Client: My target is a RidA family protein from Alphaproteobacteria: MPDGSQNPISTAIRAGDFGFISGLMPKDDDGQLVTGDITHQTEAVMKRLQATGERAGCRMEDVVKCTVWLTHPEDFAEFNRIYASYFSEPLPARSAVRADLLLPGVRVEIEATCHKPRSRVYPNTHG

The starting design is a 91-residue minibinder: NDKDYVPSGGPAEHRKTIAAIKADMVQVKKAITALKNSPDAGSPETQALIAALMKDLDDFMTMLKANKKELAKLEAREAAGKGYTESDQYN

Co-folded model of the target and the binder:
């Protein structure tokens, strides 16, 4: 936010054994929107998903559900090819739908839920 | 509450997250040390618990590294004088 405040969301949040990752748009390491073709945007958004998951204590193998929004249905095959390279068996459950997205030029958005249990013998909060 | 979060804000909010991760790591390390020093340290049950806590500690170490990397990126953007963009409103 220009005034130094956060957006009114968490990028990710854990509740118990689950992590919830906000819908991510394709951005590069400088935080700038990636508006190239679906190949570039999917690589950017999947790298962000992986990095955001790690910040929340979740690896790609811990992801159990994804929701994907695509603006162009003809992009689905190329999106799938890249998406699949980030996961191994068992694959997450998934919804993939066609939808308009909030910014011009954005072709893909993805959200994820992960399951990553922690031990009970120490405090698991920091509140 | 069990909630941890990854902020959408700037360096100051990320420093708070990093501090919280470090505090959690201190508690895990204390638990491991206490179990290793207990009379039951040699039992299979205590060894299994120590192993589980070592896995939790490894996960927190990974979280710490990832959040420090993001903080460094945010600090570099701030030092370079990059302004607010429309995409900064969206995740």
């Amino acid at each position: 936010m220009p005034d130094g405040s956060q957006n009114p969301i968490s990028t990710a949040i854990r509740a118990g054994d689950f992590g919830f990752i906000s819908g991510l748009m394709p951005k590069d390491d400088d935080g700038q929107l990636v508006t190239g073709d679906i190949t570039h945007q999917t690589e950017a958004v999947m790298k962000r998903l992986q990095a955001t998951g790690e910040r929340a204590g979740c690896r790609m193998e811990d992801v159990v559900k994804c929701t994907v929004w695509l603006t162009h249905p003809e992009d689905f095959a190329e999106f799938n090819r890249i998406y699949a390279s980030y996961f191994s068996e068992p694959l997450p459950a998934r919804s993939a739908v066609r939808a308009d997205l909030l910014l011009p030029g954005v072709r893909v958005e993805i959200e994820a839920t992960c399951h990553k249990p922690r031990s009970r013998v120490y405090p698991n909060t920091h509140g | 509450n069990d909630k941890d979060y990854v902020p959408s804000g700037g360096p100051a909010e990320h420093r708070k997250t990093i501090a919280a991760i470090k505090a959690d790591m201190v508690q895990v390390k204390k638990a491991i040390t206490a179990l290793k020093n207990s009379p039951d340290a040699g039992s299979p049950e205590t060894q299994a618990l120590i192993a589980a806590l070592m896995k939790d500690l490894d996960d927190f170490m990974t979280m710490l590294k990832a959040n420090k990397k993001e903080l460094a990126k945010l600090e570099a953007r701030e030092a370079a004088g990059k302004g607010y963009t429309e995409s900064d409103q969206y995740n």

How does it sit?

Consultant: All structures and outcomes here are computed, not measured. A short binder strand around V6 pairs with the target's strand at T11 to R14. The binder's second helix runs past target residues E54 to R59 and K116 to Y122, and its tail, ending in Y90 and N91, lies against the target's M25, K27 and L102.

Client: What does the mutation Y90H do?

Consultant: It is predicted to be harmless. Histidine keeps the backbone hydrogen bond to target K27 and still meets M25 and L102, losing L103. A smaller ring seems adequate, but the working design stays unchanged.

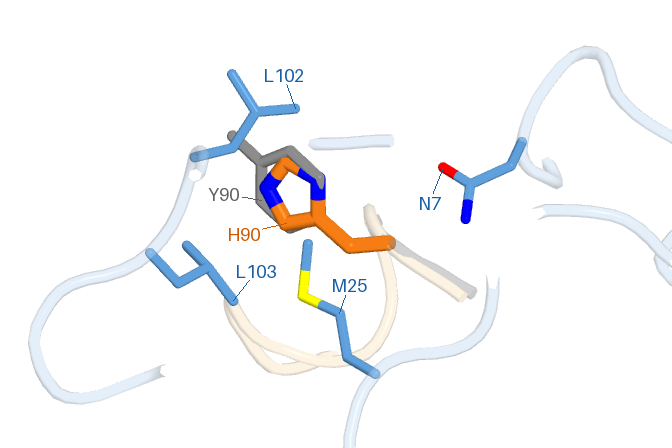
Y90H near target N7, M25, L102 and L103, with the old side chain gray, the new one orange and target residues blue. The close-ups each come from a single predicted structure, whose polar contacts are dashed; some don't hold up in repeat predictions, and the text doesn't count them.

Client: And D59T?

Consultant: The predicted effect is strongly negative. The binder's aspartate forms salt bridges with target R59 and K116, which neutral threonine cannot, and the variant has no reliable placement. This design may depend on that charge pairing.

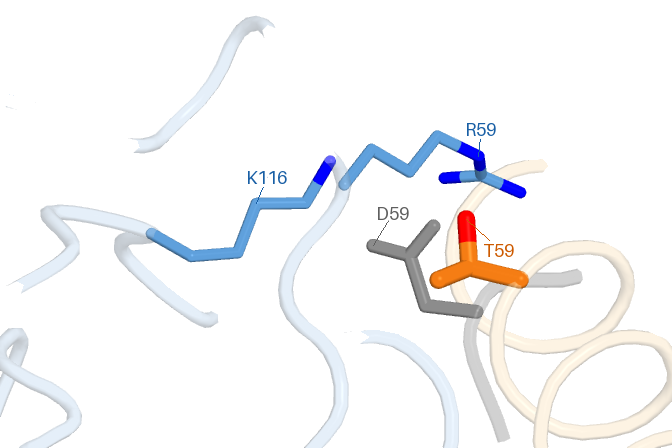
D59T, laid onto the earlier design's pose, with target R59 and K116.

Client: P7H with Y90F?

Consultant: The predicted effect is neutral. Proline offers only a backbone bond to target T11; histidine pairs with T11 and A12 and reaches R55 and A56. However, the binder's Y5 loses contacts. Phenylalanine keeps the tyrosine's partners, suggesting that its hydroxyl is dispensable.

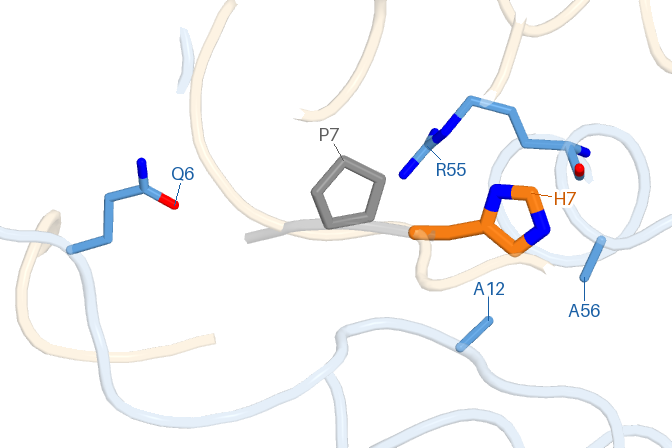
P7H with target Q6, A12, R55 and A56.

Client: D4Y with M63G?

Consultant: This pair is predicted to be very harmful, leaving no dependable pose. It removes the aspartate's salt bridge to target R118 and the methionine that covers target A56 and G57. Glycine also tends to weaken helices. Either mutation could be responsible.

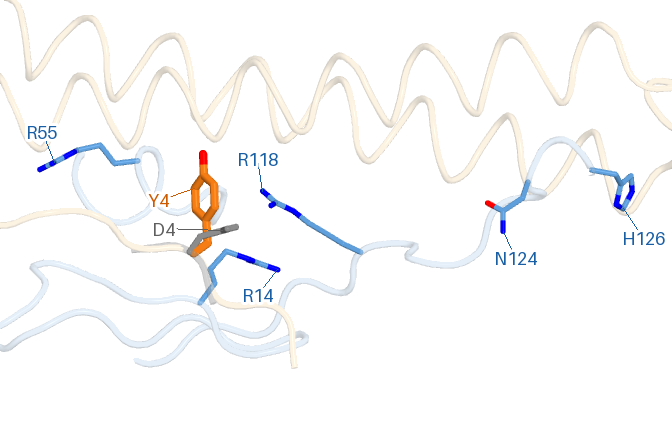
D4Y with target R14, R55, R118, N124 and H126.

Client: E13A with T33E?

Consultant: They are predicted to be harmless. Alanine gives up the glutamate's contact with target Q6, apparently a minor one, and binder position 33 stays off the interface.

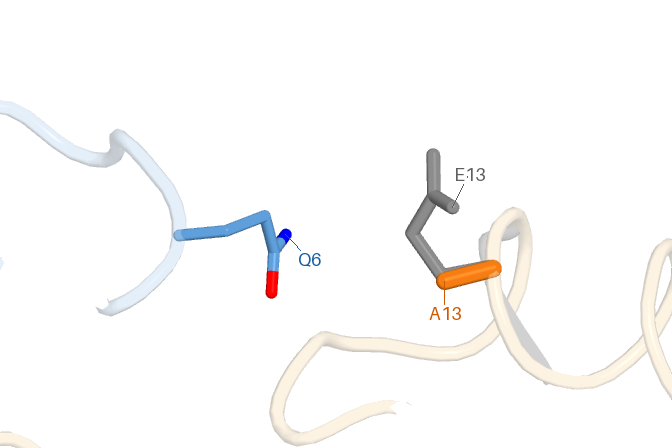
E13A with target Q6.

Client: P7F with G9E?

Consultant: The prediction shows no real change. Phenylalanine pairs with target T11 and A12 and rests against R55 and A56, while the glutamate hydrogen bonds to target N7. The binder's Y5 and V6 lose some contacts, perhaps offsetting those gains. The working design is still the original.

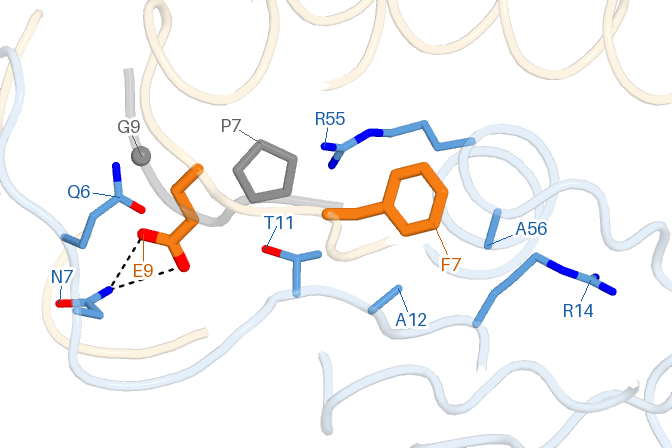
P7F and G9E with target Q6, N7, T11, A12, R14, R55 and A56.

Client: K3S with L49K?

Consultant: This trial is predicted to be helpful, and both mutations enter the working design. The contacts don't explain it: position 3 goes from grazing the target around R14 to grazing R118, and position 49 loses its hold on target V121. Removing a lysine near target arginines might ease repulsion.

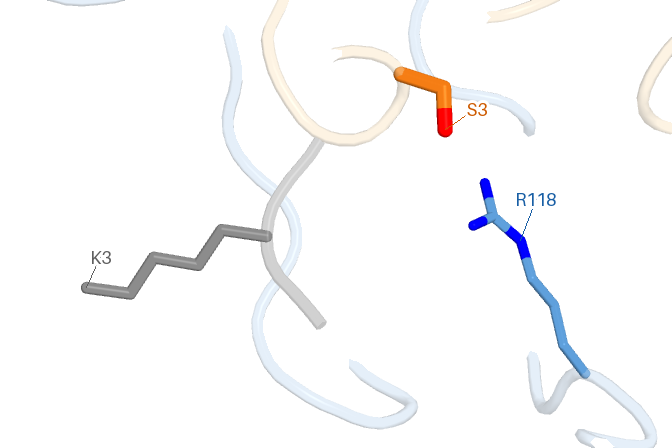
K3S, with the old binder laid onto the new pose, beside target R118.

Client: What about P7F together with D59T?

Consultant: The predicted effect is positive, and both are carried forward. The pose shifts. Phenylalanine, which has the backbone NH that proline lacks, pairs with target T11 and A12 and lays its ring against A12, R55 and A56. Threonine trades the salt bridges for contact with target G57.

Since D59T alone is predicted to be very harmful in the starting design, its effect evidently depends on context. The shifted pose may make the charge unnecessary, but neither mutation earns sole credit.

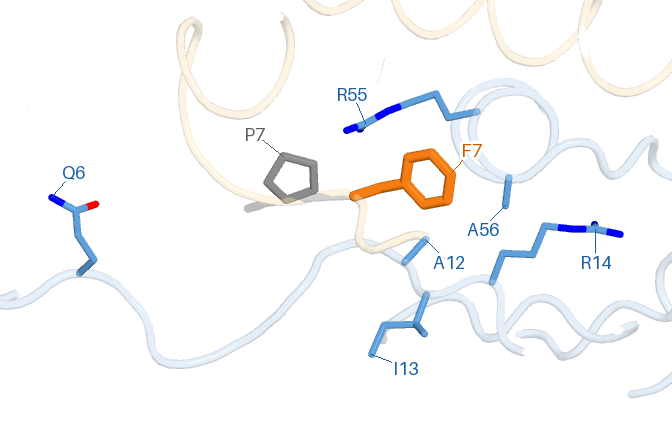
P7F with target Q6, A12, I13, R14, R55 and A56.

Client: Y5I with D88S?

Consultant: Together they are predicted to be harmful. Isoleucine keeps the backbone pairing with target R14, but its side chain meets H126 instead. Serine preserves the backbone bond to target N7. Losing the ring against the arginine may matter, though this trial doesn't isolate it.

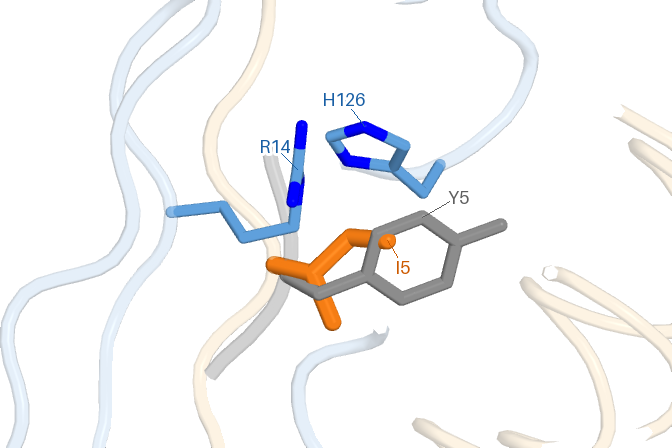
Y5I with target R14 and H126.

Client: M63L with K73V?

Consultant: The predicted effect is strongly negative. Leucine still touches target A56 and G57, but valine cannot keep the lysine's salt bridge to target D29, and the binder's N67 loses a hydrogen bond to target R55. Branched side chains may fit this helix face poorly, though the blame can't be assigned.

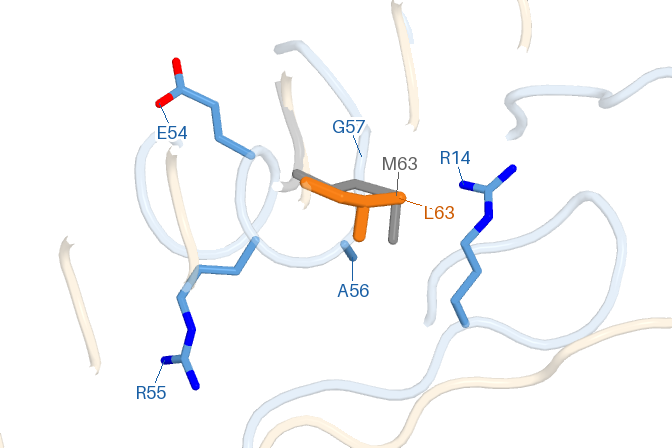
M63L with target R14, E54, R55, A56 and G57.

Client: E70Q with E86D?

Consultant: They are predicted to be harmless. Glutamine stays against target R55 without the salt bridge. Position 86, previously unengaged, now supplies one and also hydrogen bonds to target T11, so one acid may stand in for the other.

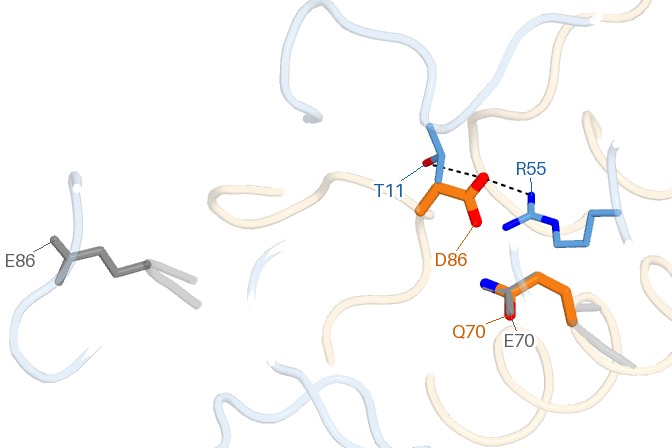
E86D and E70Q, with the old binder laid onto the new pose, near target T11 and R55.

Client: A31L with D58E?

Consultant: The predicted effect is neutral. Leucine touches target P123 where alanine touches Y122, seemingly an even trade. Neither acid at binder position 58 has a lasting partner in this pose.

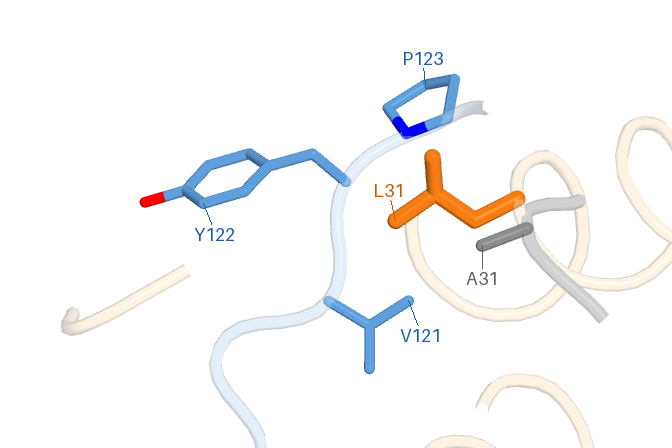
A31L with target V121, Y122 and P123.

Client: D56S?

Consultant: That is predicted to be harmful. Aspartate lies against target R118 and hydrogen bonds to both the backbone and side chain of S119. Serine keeps only the backbone bond, so this arginine-rich loop probably prefers the longer, negatively charged group.

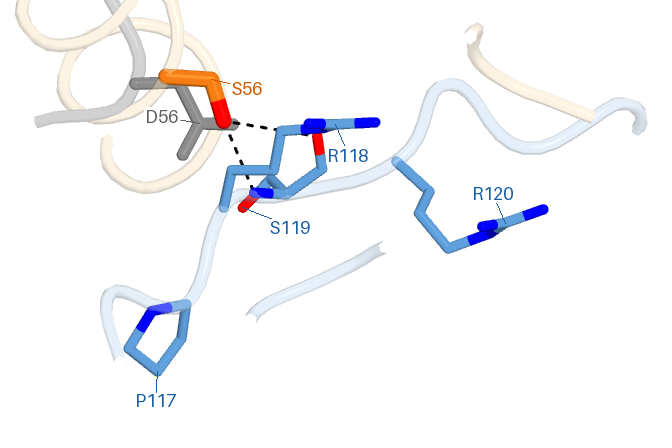
D56S with target P117, R118, S119 and R120.

Client: F7Y with A52G?

Consultant: The predicted effect is negative. Tyrosine keeps the phenylalanine's contacts and adds target I13, while glycine loses a light touch on target V121. The binder's D56 also loses a bond to target S119. The added hydroxyl may fit poorly, or glycine may loosen the helix.

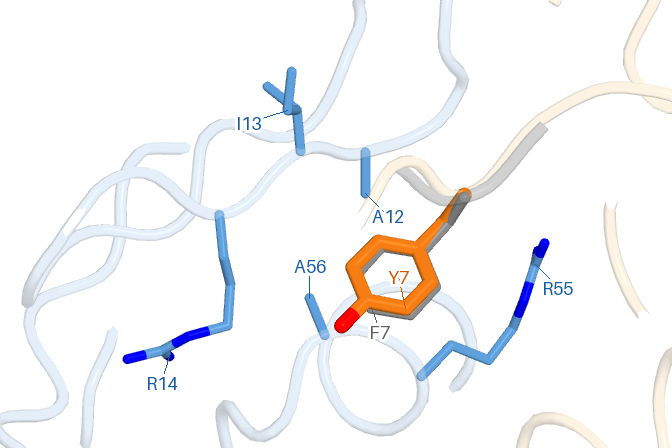
F7Y with target A12, I13, R14, R55 and A56.

Client: S3T with K73A?

Consultant: This pair is predicted to be harmless. Threonine, like serine, only skims the target near R14. Alanine drops the salt bridge to target D29, so that loss alone is unlikely to explain the M63L and K73V result.

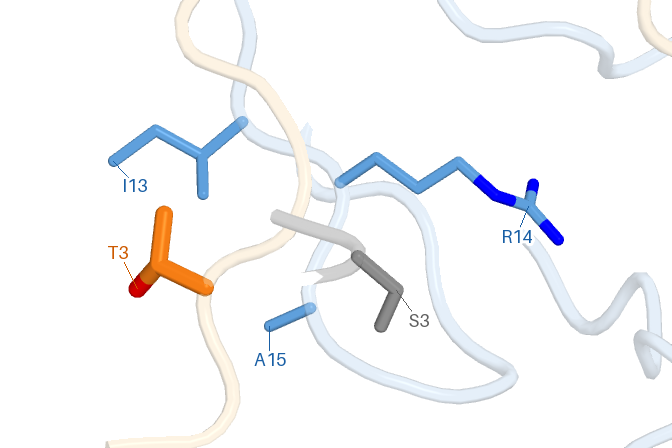
S3T, with the old binder laid onto the new pose, near target I13, R14 and A15.

Client: F7W with K49A?

Consultant: These are predicted to be harmful. Tryptophan keeps the strand pairing and spreads onto target I13 and R14. Alanine loses target V121, which the lysine reaches in the working design's pose. Either the extra bulk or the lost contact could be the cost.

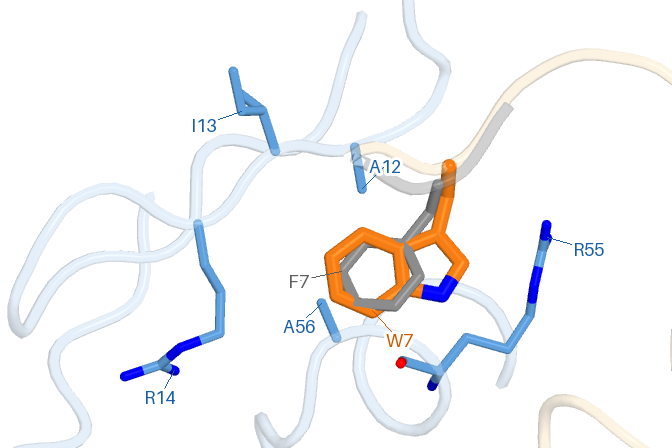
F7W with target A12, I13, R14, R55 and A56.

Client: A52F with K82E?

Consultant: The predicted effect is neutral. Phenylalanine settles against target P117 to S119, which alanine scarcely reaches, but the binder's D56 loses a bond to S119. Glutamate gives up the lysine's faint contact with target D30. Gains and losses may cancel.

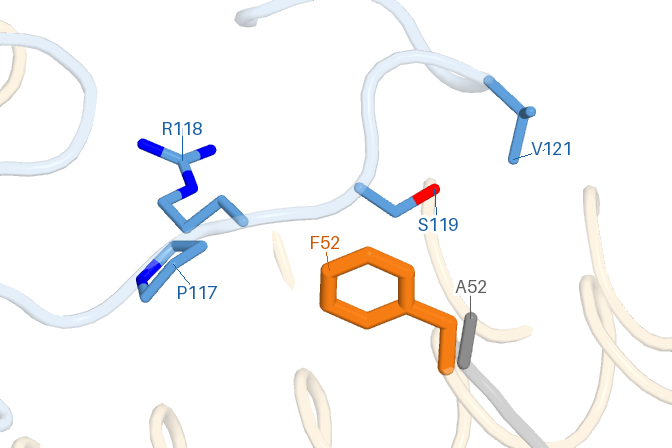
A52F with target P117, R118, S119 and V121.

Client: D2Q with Y90H?

Consultant: They are predicted to be harmless. Binder position 2 stays free. Histidine sits closer to target M25, L102 and L103 than tyrosine does in this pose and bonds to K27 through its backbone, yet brings no clear advantage. The working design keeps tyrosine.

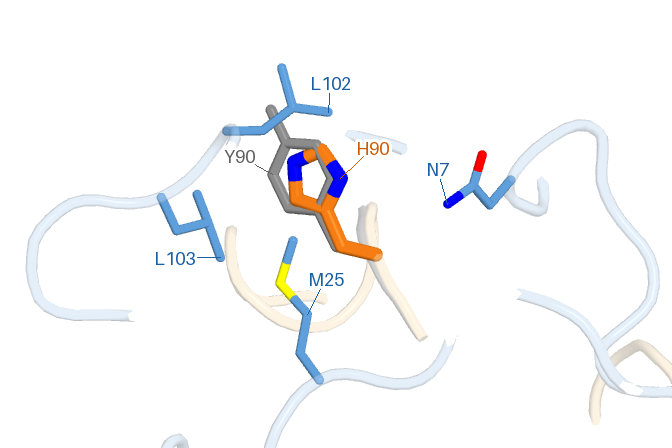
Y90H with target N7, M25, L102 and L103.

Client: F60V?

Consultant: It is predicted to be helpful and joins the working design. Phenylalanine presses against target R118, whereas valine hardly reaches it, and the binder's D24 and D56 both gain salt bridges to that arginine. Removing the ring plausibly lets R118 reach those acids.

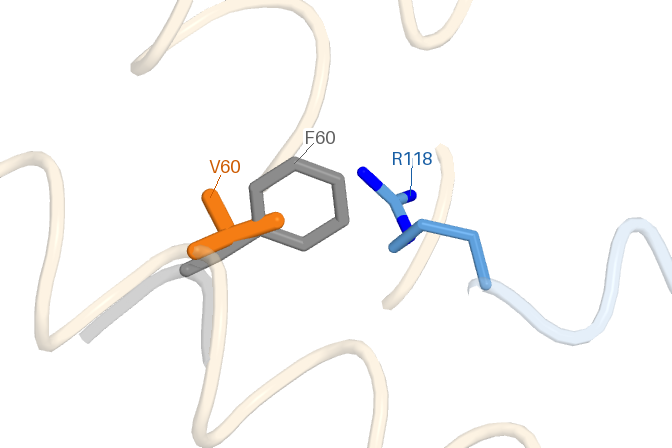
F60V with target R118.

Client: Which design is best overall?

Consultant: The one carrying K3S, P7F, L49K, D59T and F60V. It is predicted to be far better than the start, with a confidently modelled interface: NDSDYVFSGGPAEHRKTIAAIKADMVQVKKAITALKNSPDAGSPETQAKIAALMKDLDTVMTMLKANKKELAKLEAREAAGKGYTESDQYN

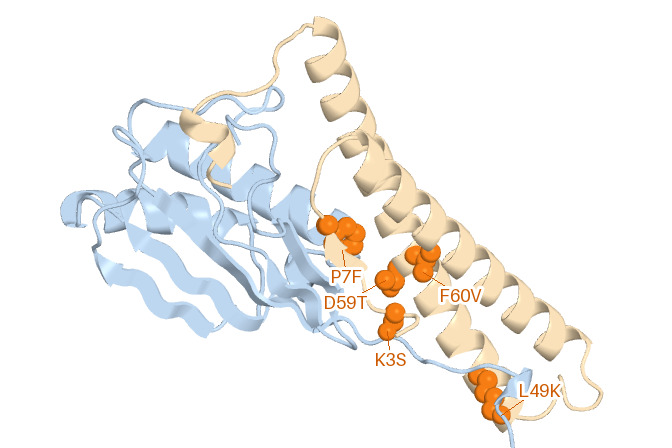
The whole final complex, with the target pale blue, the binder pale orange and side chains that differ from the start as orange spheres.

Client: So what does this target want from a binder?

Consultant: The predictions favor backbone pairing with target T11 to R14, with tyrosine at binder position 5 against R14 and phenylalanine at 7 against A12, R55 and A56. At the target's R118 and S119, they favor aspartate at binder position 56, supported by D24, with the smaller valine at 60 apparently leaving room. Binder M63 and N67 hold the stretch from target R55 to G57. In the tail, N91 pairs with target M25, and position 90 accepts several rings.

They argue against shortening binder D56, or removing the charge at 59 without the accompanying changes. Larger rings at 7, replacements for Y5 or M63, and glycine in the second helix also look risky, though each appears only in paired mutations. Extra contacts alone don't reliably improve the prediction.